Interviewer: We start with a 94-residue minibinder against a bacterial N-acetyltransferase domain-containing protein.

The target sequence is: MSIQIRPATLDDVSALVDFNQLMARETEGKTLNPDTLSAGVRQLVDTPAFGFYLVAEQDDQIVGSLMVTYEWSDWRNGLFWWIQSVYVKPENRRQGIYSGLYHEVQRLGEQAGNVCGYRLYVEKENTQAQATYEHLGMVESHYLMYESQ

The starting binder is: MKKASKEKFRKAASRAMFILIGELLVADVEIPKEEAEEINRRMKELIKGIYEPDSPEKFAEKLKSLIEELGKDDPEFKKVLSAIADEFVEEVNR

In silico complex, binder last:
């Protein structure tokens, strides 16, 4: 069975919304506001300047996805591409779908010609792999994340 | 190592570790506390080796050894992870 990786379209919004709800449930025990999430997913698909989604398709079924968002770096005169909202259906995990999605991100980034690096967040509260994530986050990043609302 | 070789190594090694981390996050593998501590130590050693390398061969050896442990109970997953190490070796030798 081959996996096709492609940019998301508006026809994929429903699947992306479902994946983000499932991800939030699995990793944080949260249910996201469905109206906000649906609008946010659609807005990203409709606004190339914000980023894009990739979907992994197998047998005409969307089995995984990720989102790329952009961060400008004036020091490097380029964009950091942030890998976010990564989800693979449980039955499709451990089959290299994430690797396929990420290789396509890299291919697109090389094609764009202005990417200075790739970044991802590791959730501090992800208890299932917390020890591994904690060390990776500490070594790979020189920055702490602070928020204000 | 020469300056150009160090840059090629760092790019290849960073990519390999980034993909490995992503696969582990997606897999959501539950690891017992004792095993997790040792795996974390080995991951940290690999990451440190990106900036203070012994040799590409030594890095590949450590990476492959860790992958053997991570995939010991899932042959298909081990195959996926092993491809990461193979890509590293190919990239650094190109």
């Amino acid at each position: 069975m081959s996996i096709q990786i492609r940019p998301a379209t508006l026809d994929d919004v429903s699947a992306l919304v479902d994946f983000n709800q499932l991800m939030a449930r699995e990793t944080e025990g949260k249910t996201l506001n469905p109206d906000t999430l649906s609008a946010g997913v659609r807005q990203l698909v409709d606004t190339p300047a914000f980023g894009f989604y990739l979907v992994a398709e197998q047998d005409d079924q969307i089995v995984g996805s990720l989102m790329v968002t952009y961060e400008w770096s004036d020091w490097r005169n380029g964009l950091f591409w942030w890998i976010q909202s990564v989800y693979v259906k449980p039955e499709n995990r451990r089959q290299g779908i994430y690797s396929g999605l990420y290789h396509e991100v890299q291919r697109l980034g090389e094609q764009a010609g202005n990417v200075c690096g790739y970044r991802l967040y590791v959730e501090k509260e992800n208890t299932q792999a917390q020890a591994t994530y904690e060390h990776l986050g500490m070594v790979e990043s020189h920055y702490l994340m602070y928020e204000s609302q | 190592m020469k300056k150009a070789s160090k840059e090629k190594f760092r790019k290849a090694a960073s990519r390999a570790m980034f993909i490995l981390i992503g696969e582990l996050l997606v897999a959501d593998v539950e690891i017992p506390k004792e095993e997790a501590e040792e795996i974390n130590r080995r991951m940290k050693e690999l990451i440190k080796g990106i900036y203070e390398p012994d040799s590409p061969e030594k890095f590949a050896e450590k990476l492959k050894s860790l992958i053997e442990e991570l995939g010991k109970d899932d042959p298909e997953f081990k195959k996926v992870l092993s491809a990461i190490a193979d890509e590293f070796v190919e990239e650094v030798n190109r």

How does it sit?

Designer: Its first helix supplies most of the interface, lying against target residues including Y98, Y102 and L120. Its second helix meets the target around T132 and L136, and its fourth around R94 to G96. Every structure and binding outcome here is a computed prediction, not a measurement.

Interviewer: The first candidate is E23A+V80A. Binder E23 rests on target Y98 and hydrogen-bonds to the backbone and side chain of S99. Binder V80 touches target Q95 and G96. Does the modelled complex tighten or loosen?

Designer: It loosens greatly, and the binder cannot be placed reliably. Alanine cannot make glutamate's hydrogen bonds and offers less surface than valine, so either replacement could be responsible. The starting design remains the current lead.

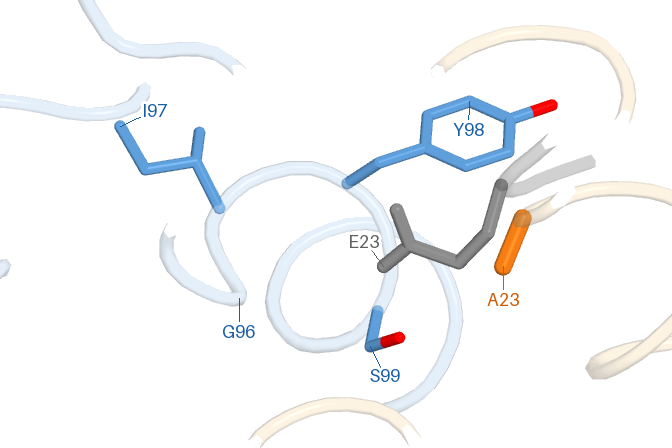
E23A near target Y98 and S99, with the old side chain gray, the new one orange and target residues blue. Each close-up shows one of several predicted models, with close polar atoms joined by dashes; the discussion ignores those that don't recur across predictions.

Interviewer: Binder R15 touches and hydrogen-bonds to target Q106. Binder D28, in a loop, meets target Q128 near the similarly charged E26. True or false: R15K+D28K costs binding?

Designer: False; predicted binding improves, and this becomes the current lead. K15 still touches target Q106, without the hydrogen bond, while K28 grazes target E26 and its surroundings. Relieving repulsion between two acids plausibly helps, though the replacements aren't separated.

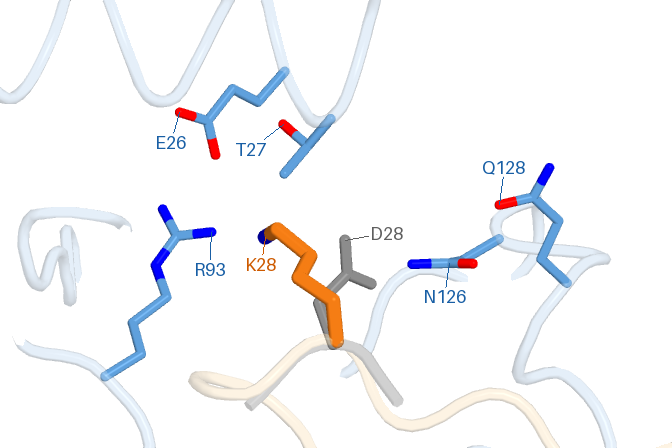
D28K beside target E26, T27, R93 and Q128.

Interviewer: Binder F18 nestles among target I83, Y102, Y118, R119 and L120, while binder N40, on the second helix, now just skims target T132 and H135. I can only afford improvements. Does F18M+N40S qualify?

Designer: It qualifies; computed binding rises, and both carry forward. M18 keeps those contacts except target I83, and S40 brushes target E134 and H135. Flexible methionine may fit the patch better than a rigid ring, but the contacts don't establish that.

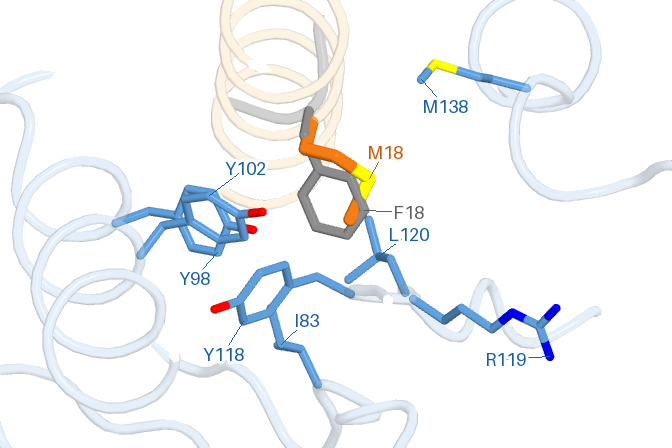
F18M among target I83, Y102, Y118, R119 and L120.

Interviewer: In the current lead, neither M17 on the first helix nor M43 on the second consistently touches the target. Tighter or looser after M17P+M43L?

Designer: Much looser in the prediction, with no dependable arrangement, so both are dropped. Proline lacks the backbone hydrogen a helix needs and probably distorts the main binding helix, though leucine may contribute.

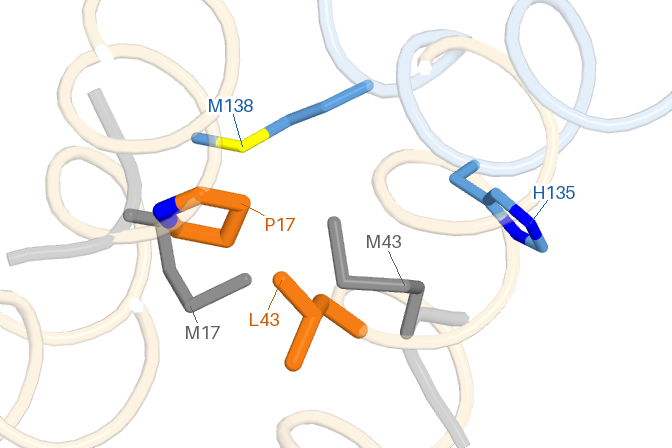
M17P+M43L laid onto the earlier pose, with target H135 and M138.

Interviewer: Binder E23 holds target Y98 and S99, and binder V26 sits against target V88 and Y98. Is E23S+V26Y going to bind worse?

Designer: Yes, it is predicted to be far worse. S23 hardly reaches target Y98 and loses the S99 bonds. Y26 meets target V86 and Y98, while binder A27 loses its hold on target R94. Serine seems too short, and tyrosine may displace its neighbour.

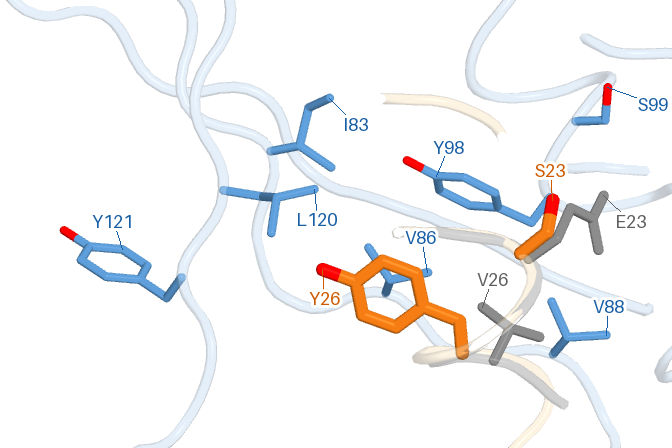
E23S+V26Y with target V86, V88, Y98 and S99.

Interviewer: Binder K15 leans on target Q106, and I47, on the binder's second helix, currently has no regular partner. Does K15H+I47M tighten or loosen the modelled complex?

Designer: It tightens it in the model and becomes the current lead. H15 hydrogen-bonds to target Y102 and touches Y102, Q106 and Y118, while M47 reaches target E140. Binder V26 also gains target R93. A compact polar ring plausibly suits the two tyrosines, but methionine may share the credit.

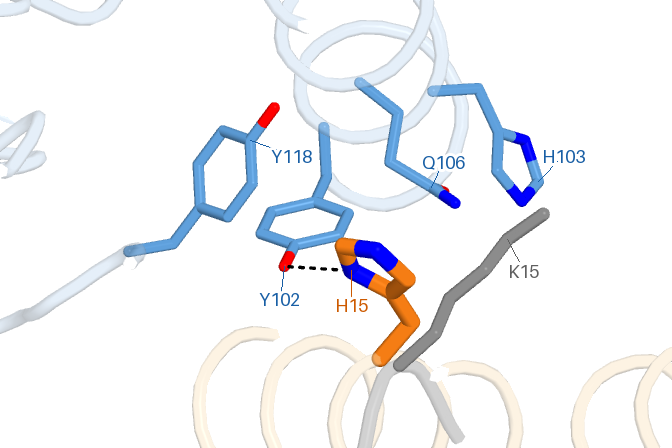
K15H beside target Y102, Q106 and Y118.

Interviewer: H15R+A27F replaces that histidine and the alanine ending the first helix, which touches target R94 and hydrogen-bonds to it through its own backbone. True or false: binding suffers?

Designer: True, the predicted loss is large. R15 keeps only target Q106, F27 lies against target R93 and R94, and binder K28 loses the salt bridge it has by now formed with target E26. Both the missing tyrosine contacts and extra bulk beside the loop could matter.

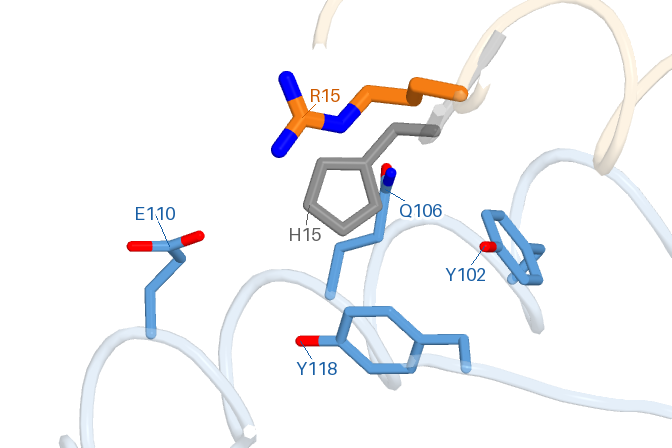
H15R with target Y102, Q106, E110 and Y118.

Interviewer: H15K+I19L changes the same histidine, plus binder I19, which contacts target S99 and Y102. Does it earn a place as an improvement?

Designer: It doesn't; expected binding is flat, and the current lead stays. K15 touches only target Q106, while L19 keeps isoleucine's partners and adds target H103. Either histidine's tyrosine contacts are dispensable or leucine compensates.

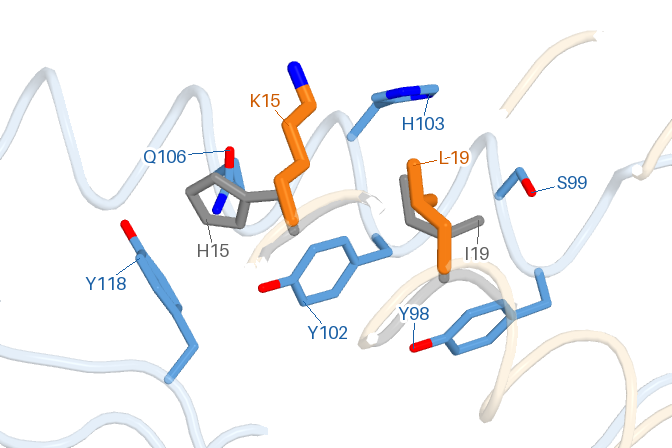
H15K+I19L near target S99, Y102, H103 and Q106.

Interviewer: Binder A27 holds target R94, and binder S40 now rests on target H135. Tighter or looser with A27Y+S40H?

Designer: Far looser, as modelled, and the binder shifts. Y27 touches target R94 without the backbone hydrogen bond, and H40 meets target M138. The large ring at 27 may prevent a close approach, though histidine could also drive the shift.

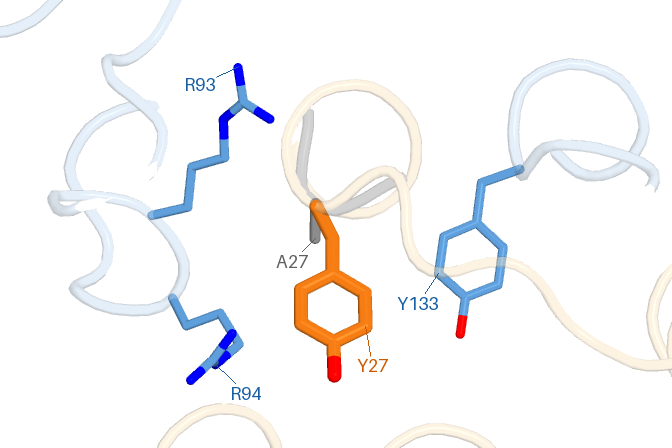
A27Y beside target R93, R94 and Y133.

Interviewer: H15R+M18F restores two starting residues where the binder contacts target Y102 and Y118. Will it bind worse?

Designer: Yes, much worse by prediction. R15 leaves the tyrosines but hydrogen-bonds to target Q106 and forms a salt bridge with E110. F18 regains target I83, while binder V26 loses target R93. These contacts don't readily explain so large a drop.

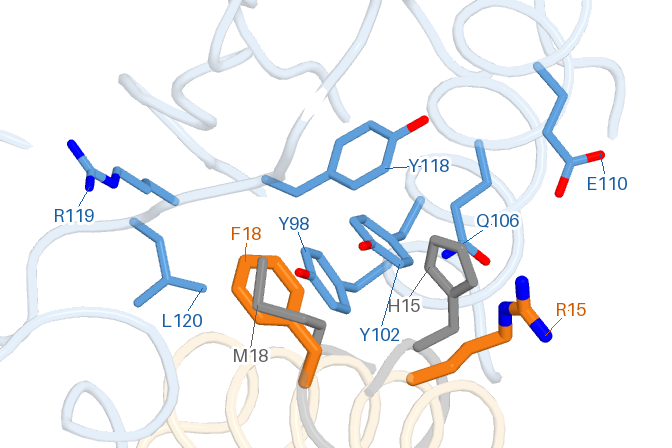
H15R+M18F among target Y102, Q106, E110 and Y118.

Interviewer: Binder A36, on the second helix, grazes target T132, and binder E76, on the fourth, grazes target R94. Does A36G+E76Q tighten or loosen things?

Designer: Neither; modelled binding is about the same, and neither is kept. G36 skims target H135, and Q76 skims target R94 and Q95. Both positions seem peripheral.

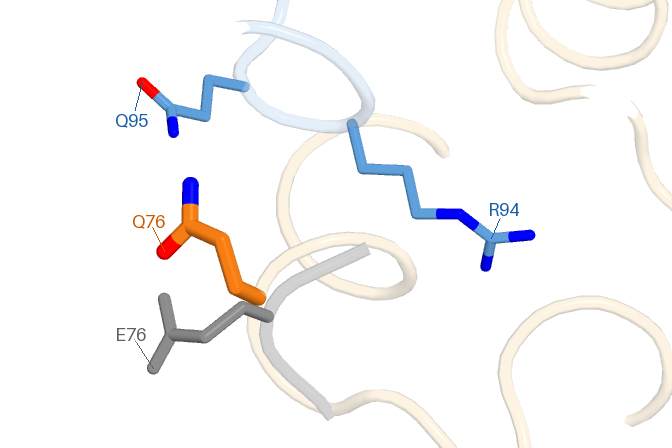
E76Q near target R94 and Q95.

Interviewer: Binder E23 bonds to target S99, and binder K28 pairs with target E26. True or false: E23I+K28V sacrifices binding?

Designer: True; computed binding falls sharply, leaving the binder's position uncertain. These hydrophobic side chains can supply neither the hydrogen bonds nor the salt bridge, which is the likely problem.

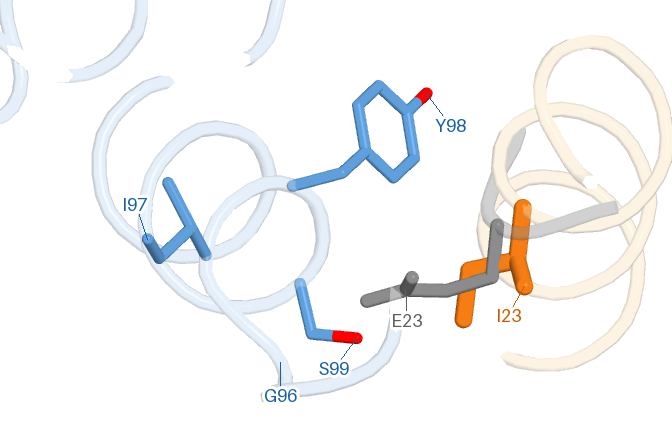
E23I laid onto the earlier pose, near target Y98 and S99.

Interviewer: E23L+F77D changes that same glutamate and the fourth helix's F77, which lies against target R94. Does it make the cut?

Designer: No, predicted binding drops steeply, without a trustworthy placement. Leucine's side chain cannot hydrogen-bond to target S99, and any attraction between aspartate and target R94 apparently fails to make up for the losses.

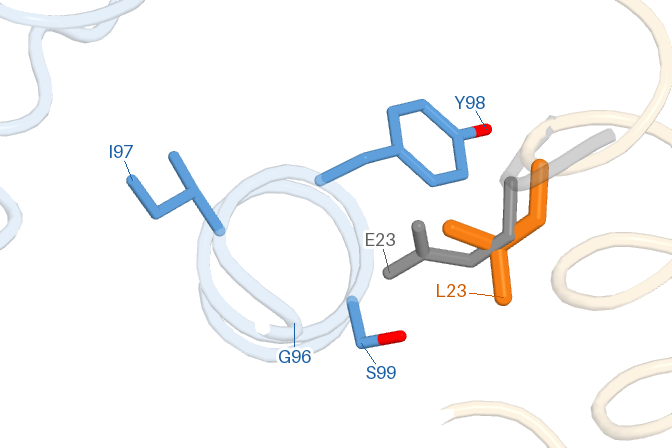
E23L overlaid on the earlier pose, with target G96 through S99.

Interviewer: E23F+E30D again replaces the partner of target S99, along with a binder loop residue that just brushes target A129. Tighter or looser?

Designer: Much looser in the model, with no convincing fit. Shortening a marginal acid looks mild, so I suspect the ring replacing glutamate, though that change isn't isolated.

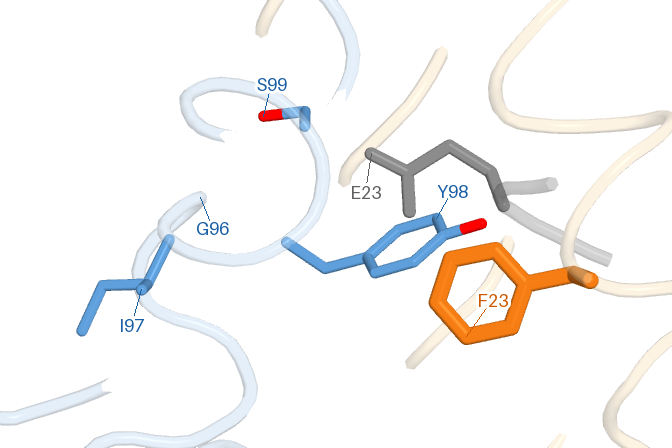
E23F beside target G96, I97, Y98 and S99.

Interviewer: Binder A27 holds target R94, and E87, on the binder's fourth helix, hydrogen-bonds to target H103. Does A27L+E87D bind worse?

Designer: Yes, predicted binding is worse, though less drastically. L27 touches target R94 but loses the backbone bond, and the shorter D87 scarcely reaches target H103. New contacts elsewhere, including binder Y51 against target E140, apparently don't compensate.

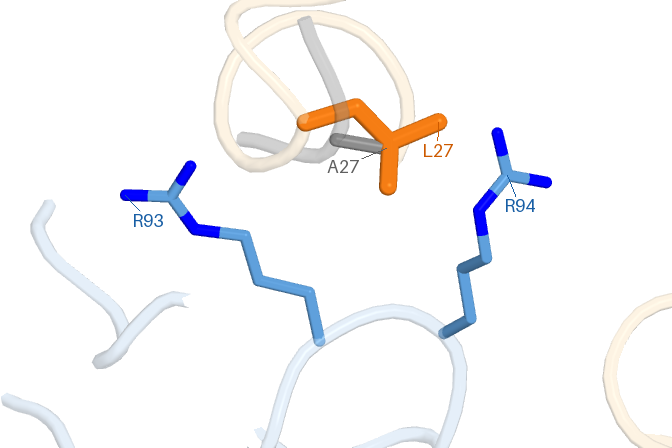
A27L next to target R93 and R94.

Interviewer: On the binder's second helix, K33 has no lasting target contact and S40 touches target H135. Does K33R+S40Q qualify as an improvement?

Designer: It doesn't; computed binding is level, so the current lead stands. R33 still finds no steady partner, and Q40 moves to target T132, seemingly an even exchange.

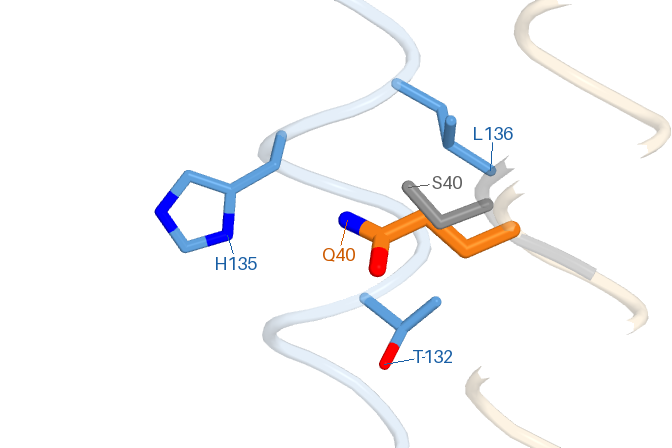
S40Q with target T132, H135 and L136.

Interviewer: Binder I19 sits against target S99 and Y102, and binder K28 has its salt bridge to target E26. Does I19R+K28D tighten or loosen the complex?

Designer: It loosens the modelled complex greatly. R19 trades target S99 for H103, making a hydrogen bond there. D28 returns to target Q128 without the salt bridge, and binder A27 loses its bond to target R94. Charge reversal is a plausible cause, though arginine may also fit poorly.

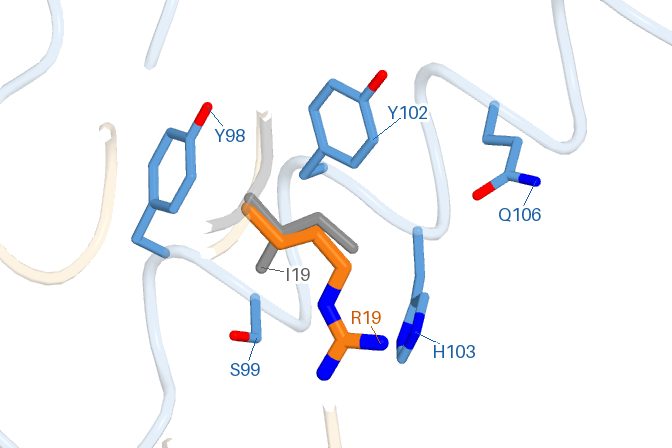
I19R near target S99, Y102 and H103.

Interviewer: Binder G22, in the first helix, lightly touches target Y98, and binder A27 holds target R94. True or false: G22L+A27E costs binding?

Designer: True; the expected loss is large, and no reliable pose emerges. Leucine may not fit where glycine lets the helix lie close, and glutamate adds bulk at 27, despite a charge that could suit target R94.

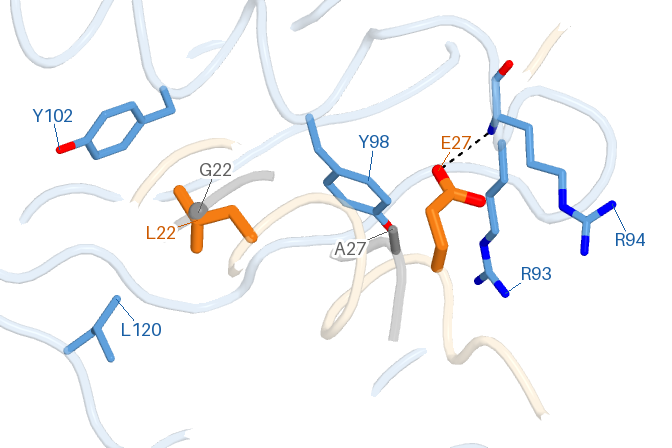
G22L+A27E laid onto the earlier pose, with target R93, R94 and Y98.

Interviewer: Which design comes out best overall?

Designer: The one carrying R15H+F18M+D28K+N40S+I47M relative to the start. Its predicted binding is far better, and its interface is modelled with confidence.

Its sequence is: MKKASKEKFRKAASHAMMILIGELLVAKVEIPKEEAEEISRRMKELMKGIYEPDSPEKFAEKLKSLIEELGKDDPEFKKVLSAIADEFVEEVNR

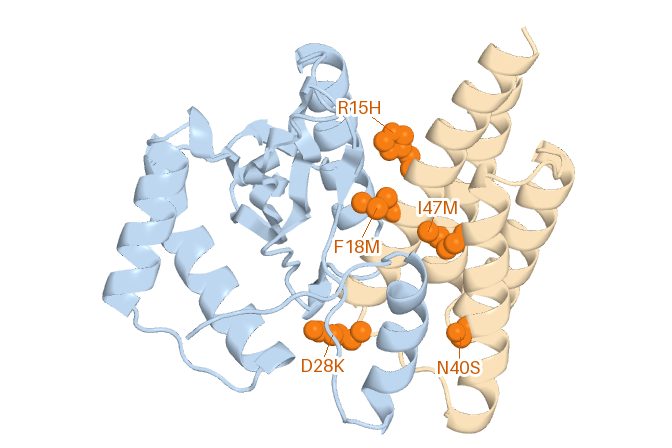
The final complex, with the target pale blue, the binder pale orange and side chains that differ from the start as orange spheres.

Interviewer: What does this target want from a binder?

Designer: The replacements come in pairs, so individual preferences are inferences. The predictions favor a closely seated first helix, with glutamate at binder position 23 bonding to target S99, and small residues at binder positions 22 and 27. Every candidate that replaces E23 or enlarges A27 fares worse.

They also favor hydrophobic side chains along that helix: M18 against target Y102, Y118 and L120, isoleucine or perhaps leucine at 19, L25 against target V122 and Y133, and V26 against target V88 and Y98. Histidine suits binder position 15, with lysine tolerated alongside L19, and lysine at 28 complements target E26. On the second helix, M47 adds contact with target E140, and position 40 accepts serine or glutamate. The binder's F77, V80 and E87 stay in place on the fourth.

The predictions argue against arginine at 15 or 19, an acid at 28, bulk at 22 or 27, and proline within the first helix.